Fitting a nanobody to a STAS/SEC14 domain

The site on this STAS/SEC14 domain-containing protein from Cytophagales is chemically mixed: methionine, leucine and phenylalanine side chains lie among amides and charges, spread over helices, strands and loops. A binder has to cover the greasy parts while leaving buried polar groups with hydrogen-bond partners. All structures and binding effects here are computed estimates, untested by experiment.

Target sequence: MHHNEDVECIHMKWTGFATSDKYRHGMNTGLEKVKEKKVSRWLADMAEMGVITPNDQKWTNEDWFARLLAAGIRTAAVVMSKDIFNQLAVKKIGEDMTDNSYTMHFFDDLEEAKKWLSAYKIEEKEEEE

Starting nanobody: QVQLVESGGGLVQAGGSLRLSCAASRRSFGLMQRAWFRQAPGKEREFVAKIVWINGYTTYGDSVKGRFTISRDKGKNTVYLQMDSLKPEDTAVYYCAAAVFYSRSPSEDVFAYWGQGTQVTVSS

The predicted pose of the binder on its target:
């Protein structure tokens, strides 16, 4: 996990299976880097990541994500394996956002994800959330 | 906290149709997959259908393929299960489930969030 000099973001890459402890430690380390570097963008390279357990999914969604938003992250690019990406027939990445206060896009190529992140403009919005 | 609430279950005659709905209470980090499972009395929970939230890609269990259709409404944060040509063997409690991350596997072990279930009874 490291700060990406080409794009003002925290870059996190996962390979293989991670134990719950290793998964959560890596995610929390990313949060500390976000706070340290004061970046608003996150690059998640999940192309080689194994399955995340239900308990770790809940922790991510209910605990970690709130802390990520509080630390100032508003944009994420997620890289999936080319095999999975093609299997899902995902053709138009930029339209997959589901939350007005947080933008997430999916890619099958790391360099495209980096280019998208560098070009993305974060909009300030007044929302009830 | 994410809550999944099923509705639309009930009693229907064989050959009939029902449409189930599952609303999710919140869009936190994202629920990349939504699914329906079912459990008949005395049987293990069985995969019915799943949909990938971002692009609508669907997968069906063999026993329901061609008869059931899963769909989603992003604006309402809701998934649907249209069940046509119902058979008595479709009688079960139907559960809505969601996973934060994508997985190819239809195993229930992939899904982190579960609704309370809605009863579907198909009479002969």
């Amino acid at each position: 996990m490291h700060h990406n000099e080409d794009v003002e973001c925290i870059h996190m890459k996962w390979t293989g299976f991670a134990t719950s402890d290793k998964y959560r430690h890596g995610m929390n380390t990313g949060l500390e880097k976000v706070k340290e570097k004061k970046v608003s963008r996150w690059l998640a390279d999940m192309a080689e990541m194994g399955v995340i357990t239900p308990n770790d999914q809940k922790w991510t969604n209910e605990d970690w994500f709130a802390r990520l938003l509080a630390a100032g992250i508003r944009t994420a690019a997620v890289v999936m394996s080319k095999d999975i990406f093609n299997q899902l027939a995902v053709k138009k990445i930029g339209e997959d956002m589901t939350d007005n206060s947080y933008t997430m896009h999916f890619f099958d190529d790391l360099e495209e994800a980096k280019k998208w992140l560098s070009a993305y403009k974060i909009e300030e919005k007044e929302e009830e959330e | 906290q994410v809550q999944l609430v099923e509705s639309g279950g009930g009693l229907v005659q064989a050959g009939g149709s029902l449409r189930l709905s599952c609303a999710a209470s919140r869009r936190s980090f994202g629920l990349m997959q939504r699914a329906w499972f079912r459990q008949a009395p005395g049987k293990e929970r069985e995969f019915v259908a799943k949909i990938v939230w971002i692009n609508g890609y669907t997968t069906y269990g063999d026993s329901v393929k061609g008869r059931f259709t899963i769909s989603r409404d992003k604006g309402k944060n809701t998934v649907y299960l249209q069940m046509d040509s119902l058979k008595p063997e479709d009688t079960a409690v139907y559960y809505c489930a969601a996973a934060v991350f994508y997985s190819r596997s239809p195993s229930e072990d992939v899904f982190a969030y579960w609704g309370q279930g809605t009863q579907v009874t198909v009479s002969s």

Numbering runs sequentially along each chain, without an antibody numbering scheme. Replacements are always in the nanobody, whose binding loops are CDR1, CDR2 and CDR3. Each step modifies, and is compared with, the best design so far, called the reference.

Step 1. Ser28→Lys + Phe101→Val alters a CDR1 serine that grazes target Asn61 and Asp99, and a CDR3 ring packed against target Met46, Ile52, Gln57 and Thr60. Predicted affinity falls far below that of the reference. No reliable binding pose emerges. Valine may be too short to fill the ring's place, though the lysine could also be responsible.

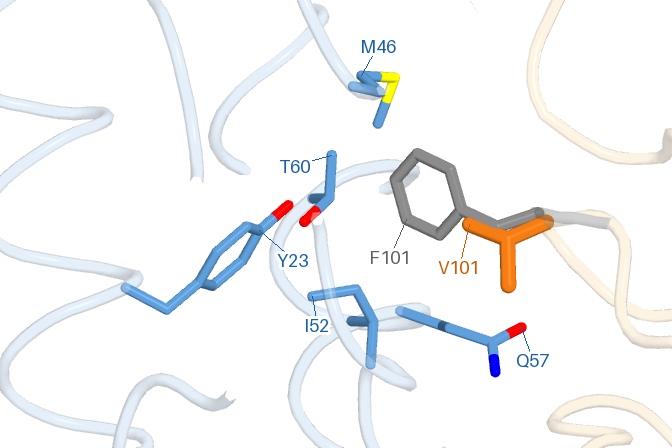
Phe101→Val on the reference pose near target Met46, Ile52, Gln57 and Thr60, with the old side chain gray, the new one orange and target residues blue. Each close-up shows one of several predicted models, with close polar atoms joined by dashes; the description keeps to bonds found in a majority of the models.

Step 2. Tyr102→Ser removes a CDR3 ring that rests on target Ile84 and Leu88. The replacement is predicted to be neutral for binding and is not kept. The nanobody docks differently, with its serine hydrogen-bonding to target His105, touching Phe107 and making backbone hydrogen bonds with Phe106 and Asp108. The tie therefore does not show that the ring is dispensable in the original pose.

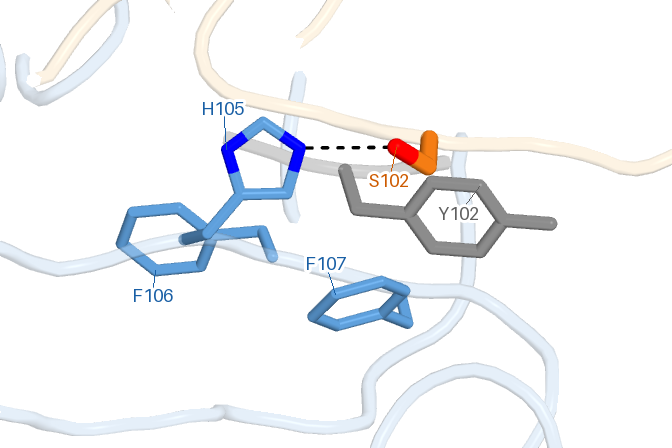
Tyr102→Ser near target His105, Phe106 and Phe107, with the old binder laid onto the new pose.

Step 3. Tyr57→Ala + Tyr102→Phe trims two tyrosines: one in CDR2 touching target Leu88, and the CDR3 ring on target Ile84 and Leu88. Adding the pair should make binding no different, and the reference stands. Ala57 only brushes target Leu88, Phe102 lies against target Met80 and Phe106, and binder Ser28 gains a hydrogen bond to target Asn61. Gains and losses may cancel.

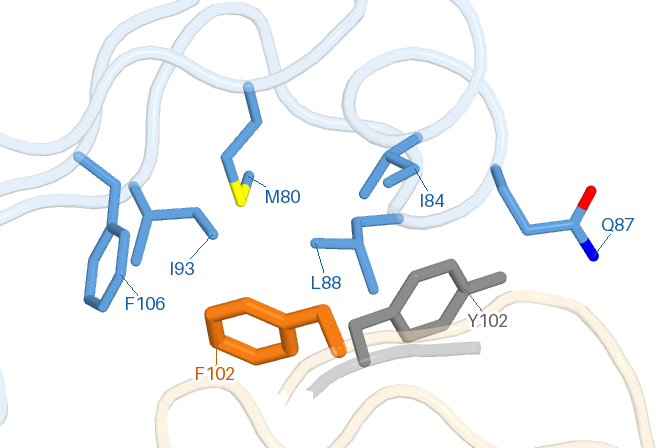
Tyr102→Phe among target Met80, Ile84, Leu88 and Phe106.

Step 4. Phe111→Leu changes a CDR3 residue that has only glancing contact with target Pro54. The variant is likely a far poorer binder than the reference, and the modeling yields no dependable complex. So small a contact cannot explain this; perhaps the ring supports the shape of CDR3.

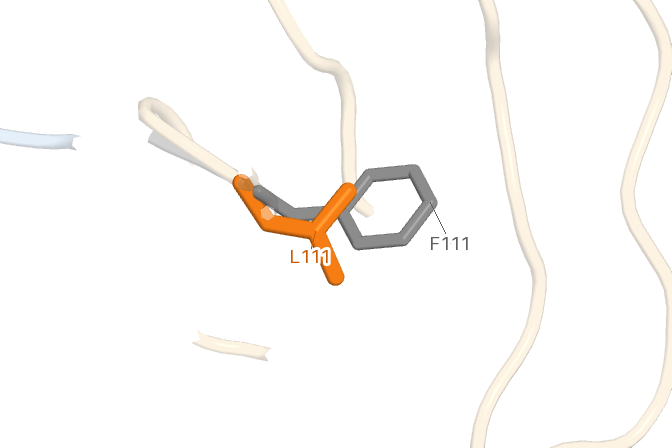
Phe111→Leu on the reference pose, with no target residue close enough to draw.

Step 5. Ile54→His + Asp109→Phe replaces a CDR2 residue lying against target Asp96 and Phe106, and a CDR3 acid at the edge of target Pro54. Computed affinity stands far below the reference's, with no trustworthy pose. A polar histidine may suit target Phe106 less well than isoleucine does, but the two replacements cannot be separated.

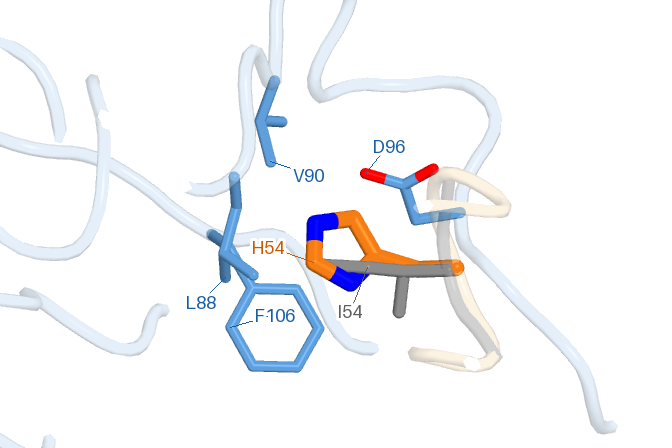
Ile54→His on the reference pose near target Leu88, Val90, Asp96 and Phe106.

Step 6. Ile54→His + Tyr113→Gln repeats the CDR2 replacement and changes a CDR3 tyrosine that packs against target Lys58 and Glu62 while hydrogen-bonding to Asn61 and Glu62. The pair is predicted to be unfavorable for binding, and its placement is uncertain. Histidine 54 is common to both setbacks, which makes it suspect, although glutamine also gives up the tyrosine's broad face.

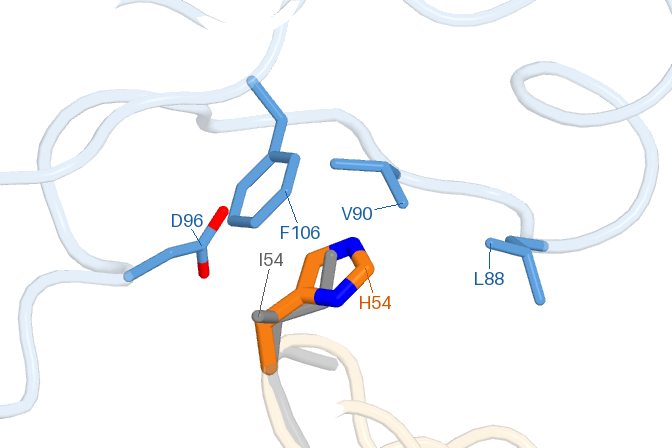
Ile54→His, again on the reference pose, beside target Asp96 and Phe106.

Step 7. Tyr113→His changes only that tyrosine, the partner of target Lys58, Asn61 and Glu62. This should make binding much weaker, and no convincing pose is found. Histidine is aromatic and can hydrogen-bond, but it probably lacks the reach to put a polar group where the tyrosine hydroxyl sits.

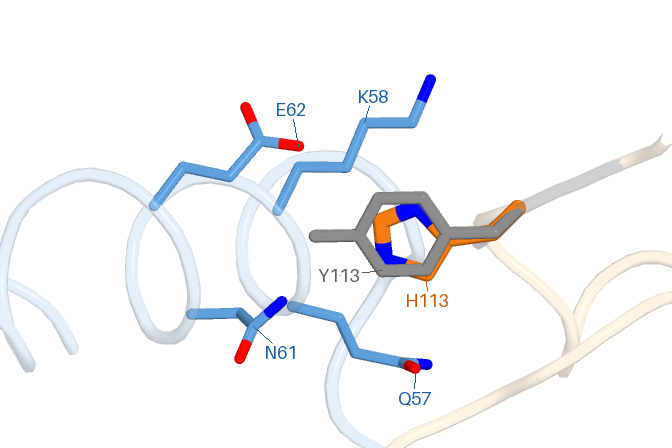
Tyr113→His on the reference pose near target Gln57, Lys58, Asn61 and Glu62.

Step 8. Phe29→Thr exchanges a CDR1 ring that leans on target Asn61 and Phe65. The result is likely a much poorer binder than the reference, with no settled orientation. A small, partly polar side chain presumably leaves target Phe65 poorly covered.

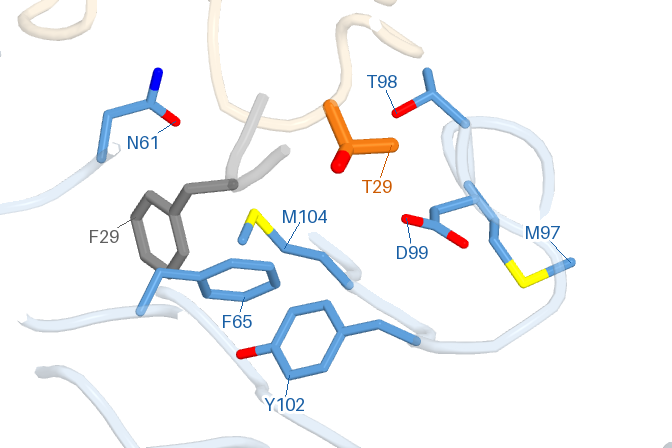
Phe29→Thr on the reference pose near target Asn61, Phe65, Met97 and Met104.

Step 9. Ser28→Ala + Ala99→Arg changes two marginal contacts, from CDR1 to target Asn61 and Asp99 and from CDR3 to target Gln57. Modeled affinity lies below that of the reference, and the pose is unreliable. The old contacts offer little explanation; either the lost hydroxyl or the bulky new arginine could matter.

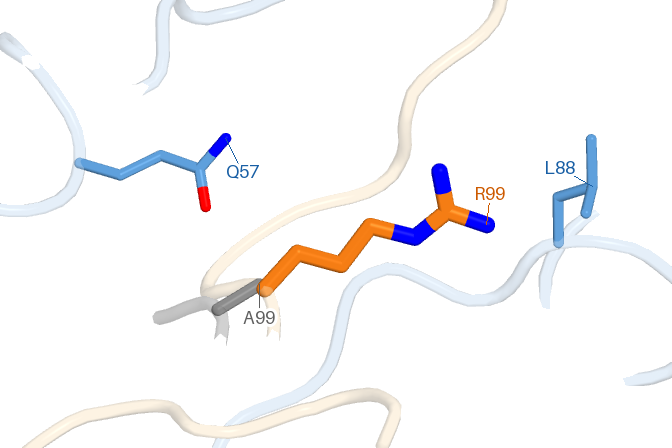
Ala99→Arg with target Gln57 and Leu88.

Step 10. Phe29→Ile + Val100→Thr revisits the ring on target Asn61 and Phe65, and alters a CDR3 valine that packs on target Gln57 and Asn61, its backbone hydrogen-bonded to Gln57. The pair is predicted to be strongly unfavorable, leaving no credible complex. Together with step 8, this suggests that position 29 needs a large ring rather than just a nonpolar group, though Thr100 may share the blame.

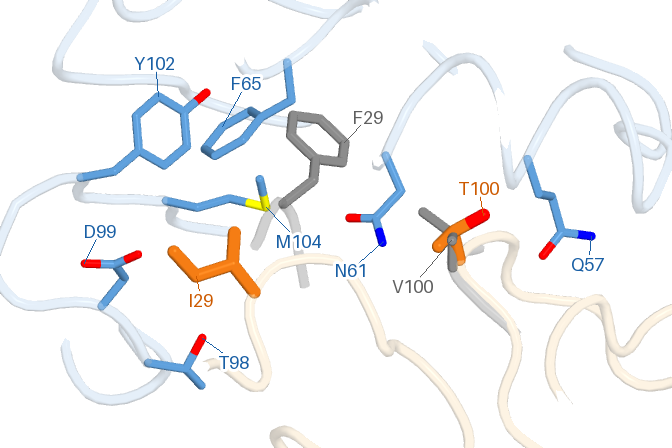
Phe29→Ile + Val100→Thr on the reference pose near target Gln57, Asn61 and Phe65.

Step 11. Arg27→Trp + Phe111→Tyr replaces a CDR1 arginine with no persistent target contact and the ring that skims target Pro54. These should leave binding essentially unchanged, and neither is retained. Trp27 finds no lasting partner, Tyr111 still skims the proline, and binder Ile54 loses touch with target Asp96. Tolerance of tyrosine, unlike leucine, fits a structural role for a ring at 111.

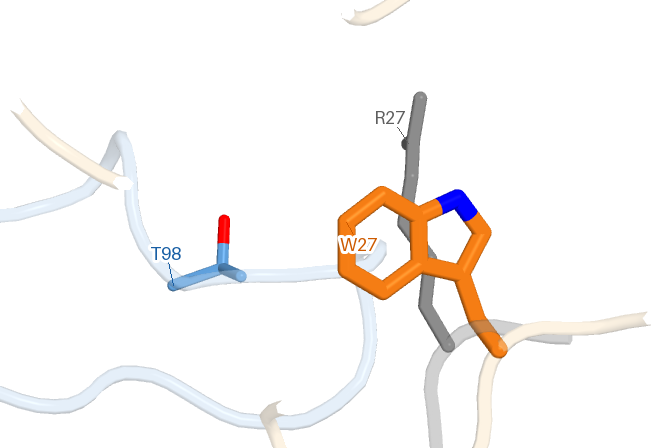
Arg27→Trp near target Thr98.

Step 12. Arg34→Phe + Tyr102→Phe combines a CDR1 position lacking regular target contact with the ring on target Ile84 and Leu88. The variant is likely on par with the reference, which stays. Phe34 remains off the interface and Phe102 keeps both contacts, suggesting that the hydroxyl contributes little. Binder Arg27 gains a salt bridge to target Asp99, binder Leu31 takes over from Met32 against target Phe106, and binder Ile54 leaves target Asp96.

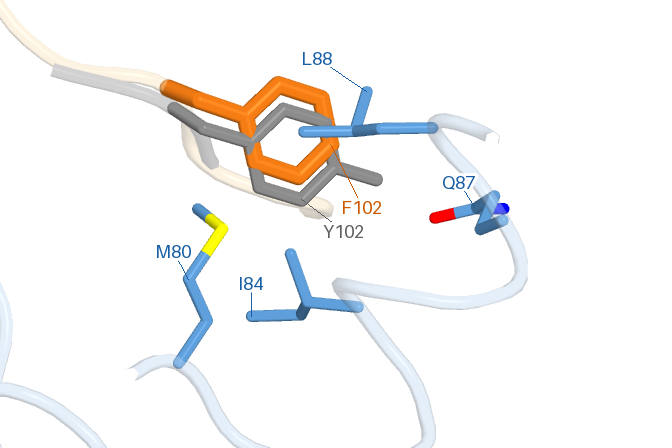
Tyr102→Phe beside target Met80, Ile84, Gln87 and Leu88.

Step 13. Tyr57→Met puts a flexible chain in place of the CDR2 ring on target Leu88. Expected affinity is level with the reference's, so the tyrosine stays. Methionine touches target Gln87 and Leu88, while binder Ile54 again loses target Asp96. This contact apparently does not require a ring.

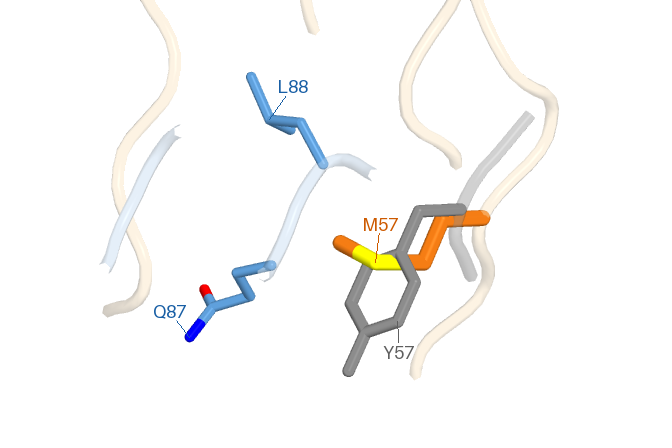
Tyr57→Met with target Gln87 and Leu88.

Step 14. Gly30→Leu adds a side chain where CDR1 only just meets target Asn61. It is predicted to be favorable for binding, and the variant becomes the reference. Leucine packs against target Thr60, Asn61 and Phe65, and binder Phe101 picks up target Met49. The likely gain is burial of helix surface that glycine cannot cover.

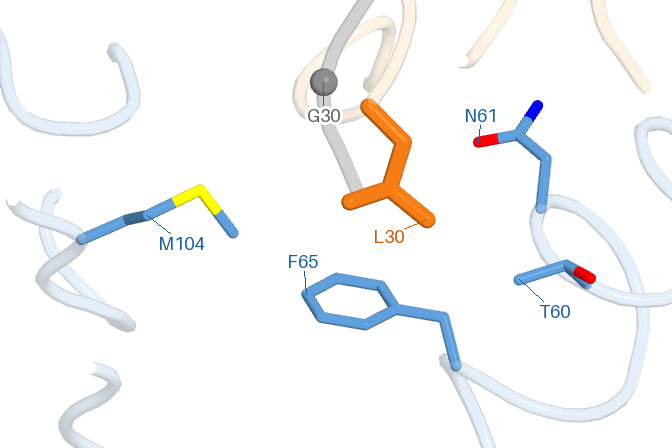
Gly30→Leu near target Thr60, Asn61, Phe65 and Met104.

Step 15. Ala99→Arg + Arg104→Leu changes the alanine bordering target Gln57 and a CDR3 arginine that forms a salt bridge with target Asp83 and both hydrogen-bonds to and packs on Gln87. The pair should make binding tighter, and both are carried forward. Arg99 now lies against target Gln57, and Leu104 against target Asp83, Ile84 and Gln87. Nonpolar packing may be worth more here than a salt bridge competing with water. Neither replacement is isolated, and Arg99 also appeared in step 9's setback, so its own value is unclear.

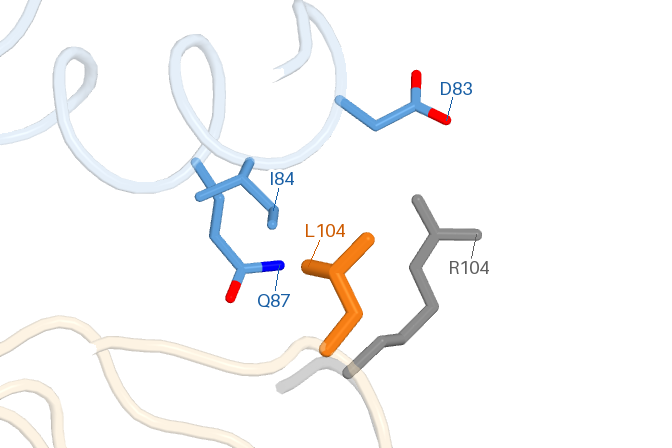
Arg104→Leu with target Asp83, Ile84 and Gln87.

Step 16. Leu31→Thr + Ala112→Ser introduces hydroxyls at a CDR1 residue grazing target Asn61 and a CDR3 residue packed on target Pro54 and Gln57. This is likely a far poorer binder than the reference, and it cannot be placed reliably. Burying an unpaired serine hydroxyl could be costly, or losing the leucine could unsettle CDR1.

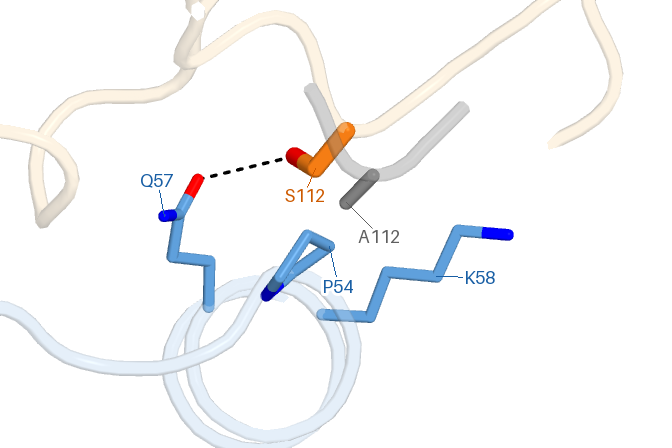
Ala112→Ser on the reference pose near target Pro54, Gln57 and Lys58.

Step 17. Arg34→Tyr + Tyr57→Ala replaces the arginine that makes no sustained target contact and the CDR2 ring now resting on target Gln87. Predicted affinity rises above that of the reference, and both are kept. Tyr34 stays clear of the target, while Ala57 lightly touches target Leu88 and Ala89. Binder Phe29 gains target Met104, and binder Ile54 loses target Phe106. These contacts do not clearly explain the gain, and Ala57 was part of a tie in step 3; the loops may simply seat differently.

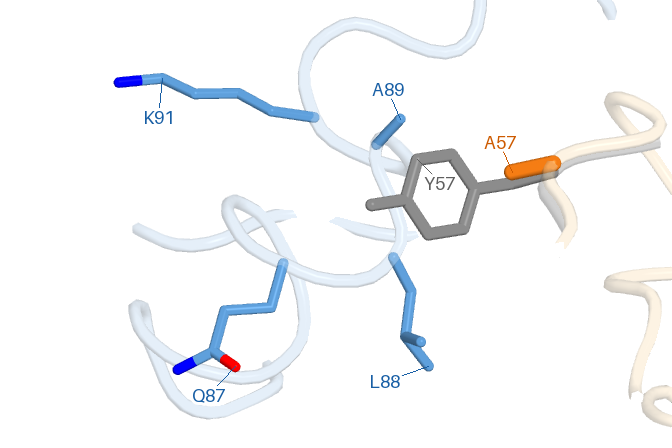
Tyr57→Ala near target Gln87, Leu88, Ala89 and Lys91.

The best design overall carries Gly30→Leu + Arg34→Tyr + Tyr57→Ala + Ala99→Arg + Arg104→Leu. It is predicted to bind far better than the starting nanobody, with moderate confidence in the modeled interface.

Final nanobody: QVQLVESGGGLVQAGGSLRLSCAASRRSFLLMQYAWFRQAPGKEREFVAKIVWINGATTYGDSVKGRFTISRDKGKNTVYLQMDSLKPEDTAVYYCAARVFYSLSPSEDVFAYWGQGTQVTVSS

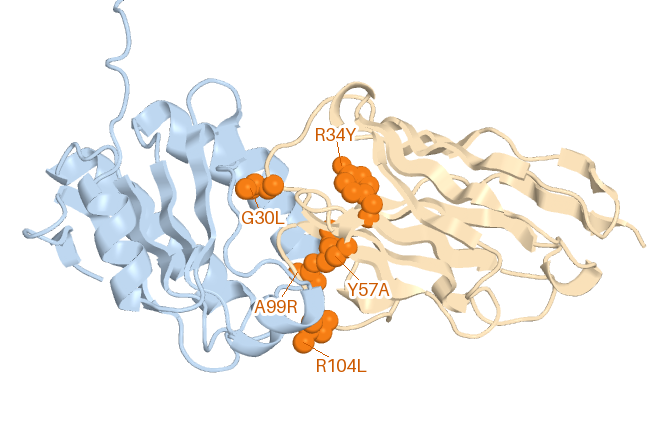
The final complex, with the target pale blue, the binder pale orange and side chains that differ from the start as orange spheres.

The predictions favor broad nonpolar coverage by CDR1: a large ring at binder position 29, reaching target Phe65, Met97 and Met104, and leucine at 30 against target Thr60 and Phe65. In CDR3 they favor phenylalanine at 101 on target Met46 and Ile52, an aromatic residue at 102 in this pose, and probably leucine at 104, the last two both covering target Ile84 and Leu88. Polar anchoring comes chiefly from binder Tyr113 to target Asn61 and Glu62, from the backbones of binder Val100 and Val110 to target Gln57, and from binder Asn55 to the backbone of target Leu88 and Ala89. Binder position 57 accepts varied sizes.

The clearest things to avoid, according to the models, are giving up the ring at binder position 29 or 111 and shortening Tyr113. Shrinking binder Phe101 and adding polar groups at 31, 54, 100 or 112 also look risky, though that evidence comes only from paired replacements.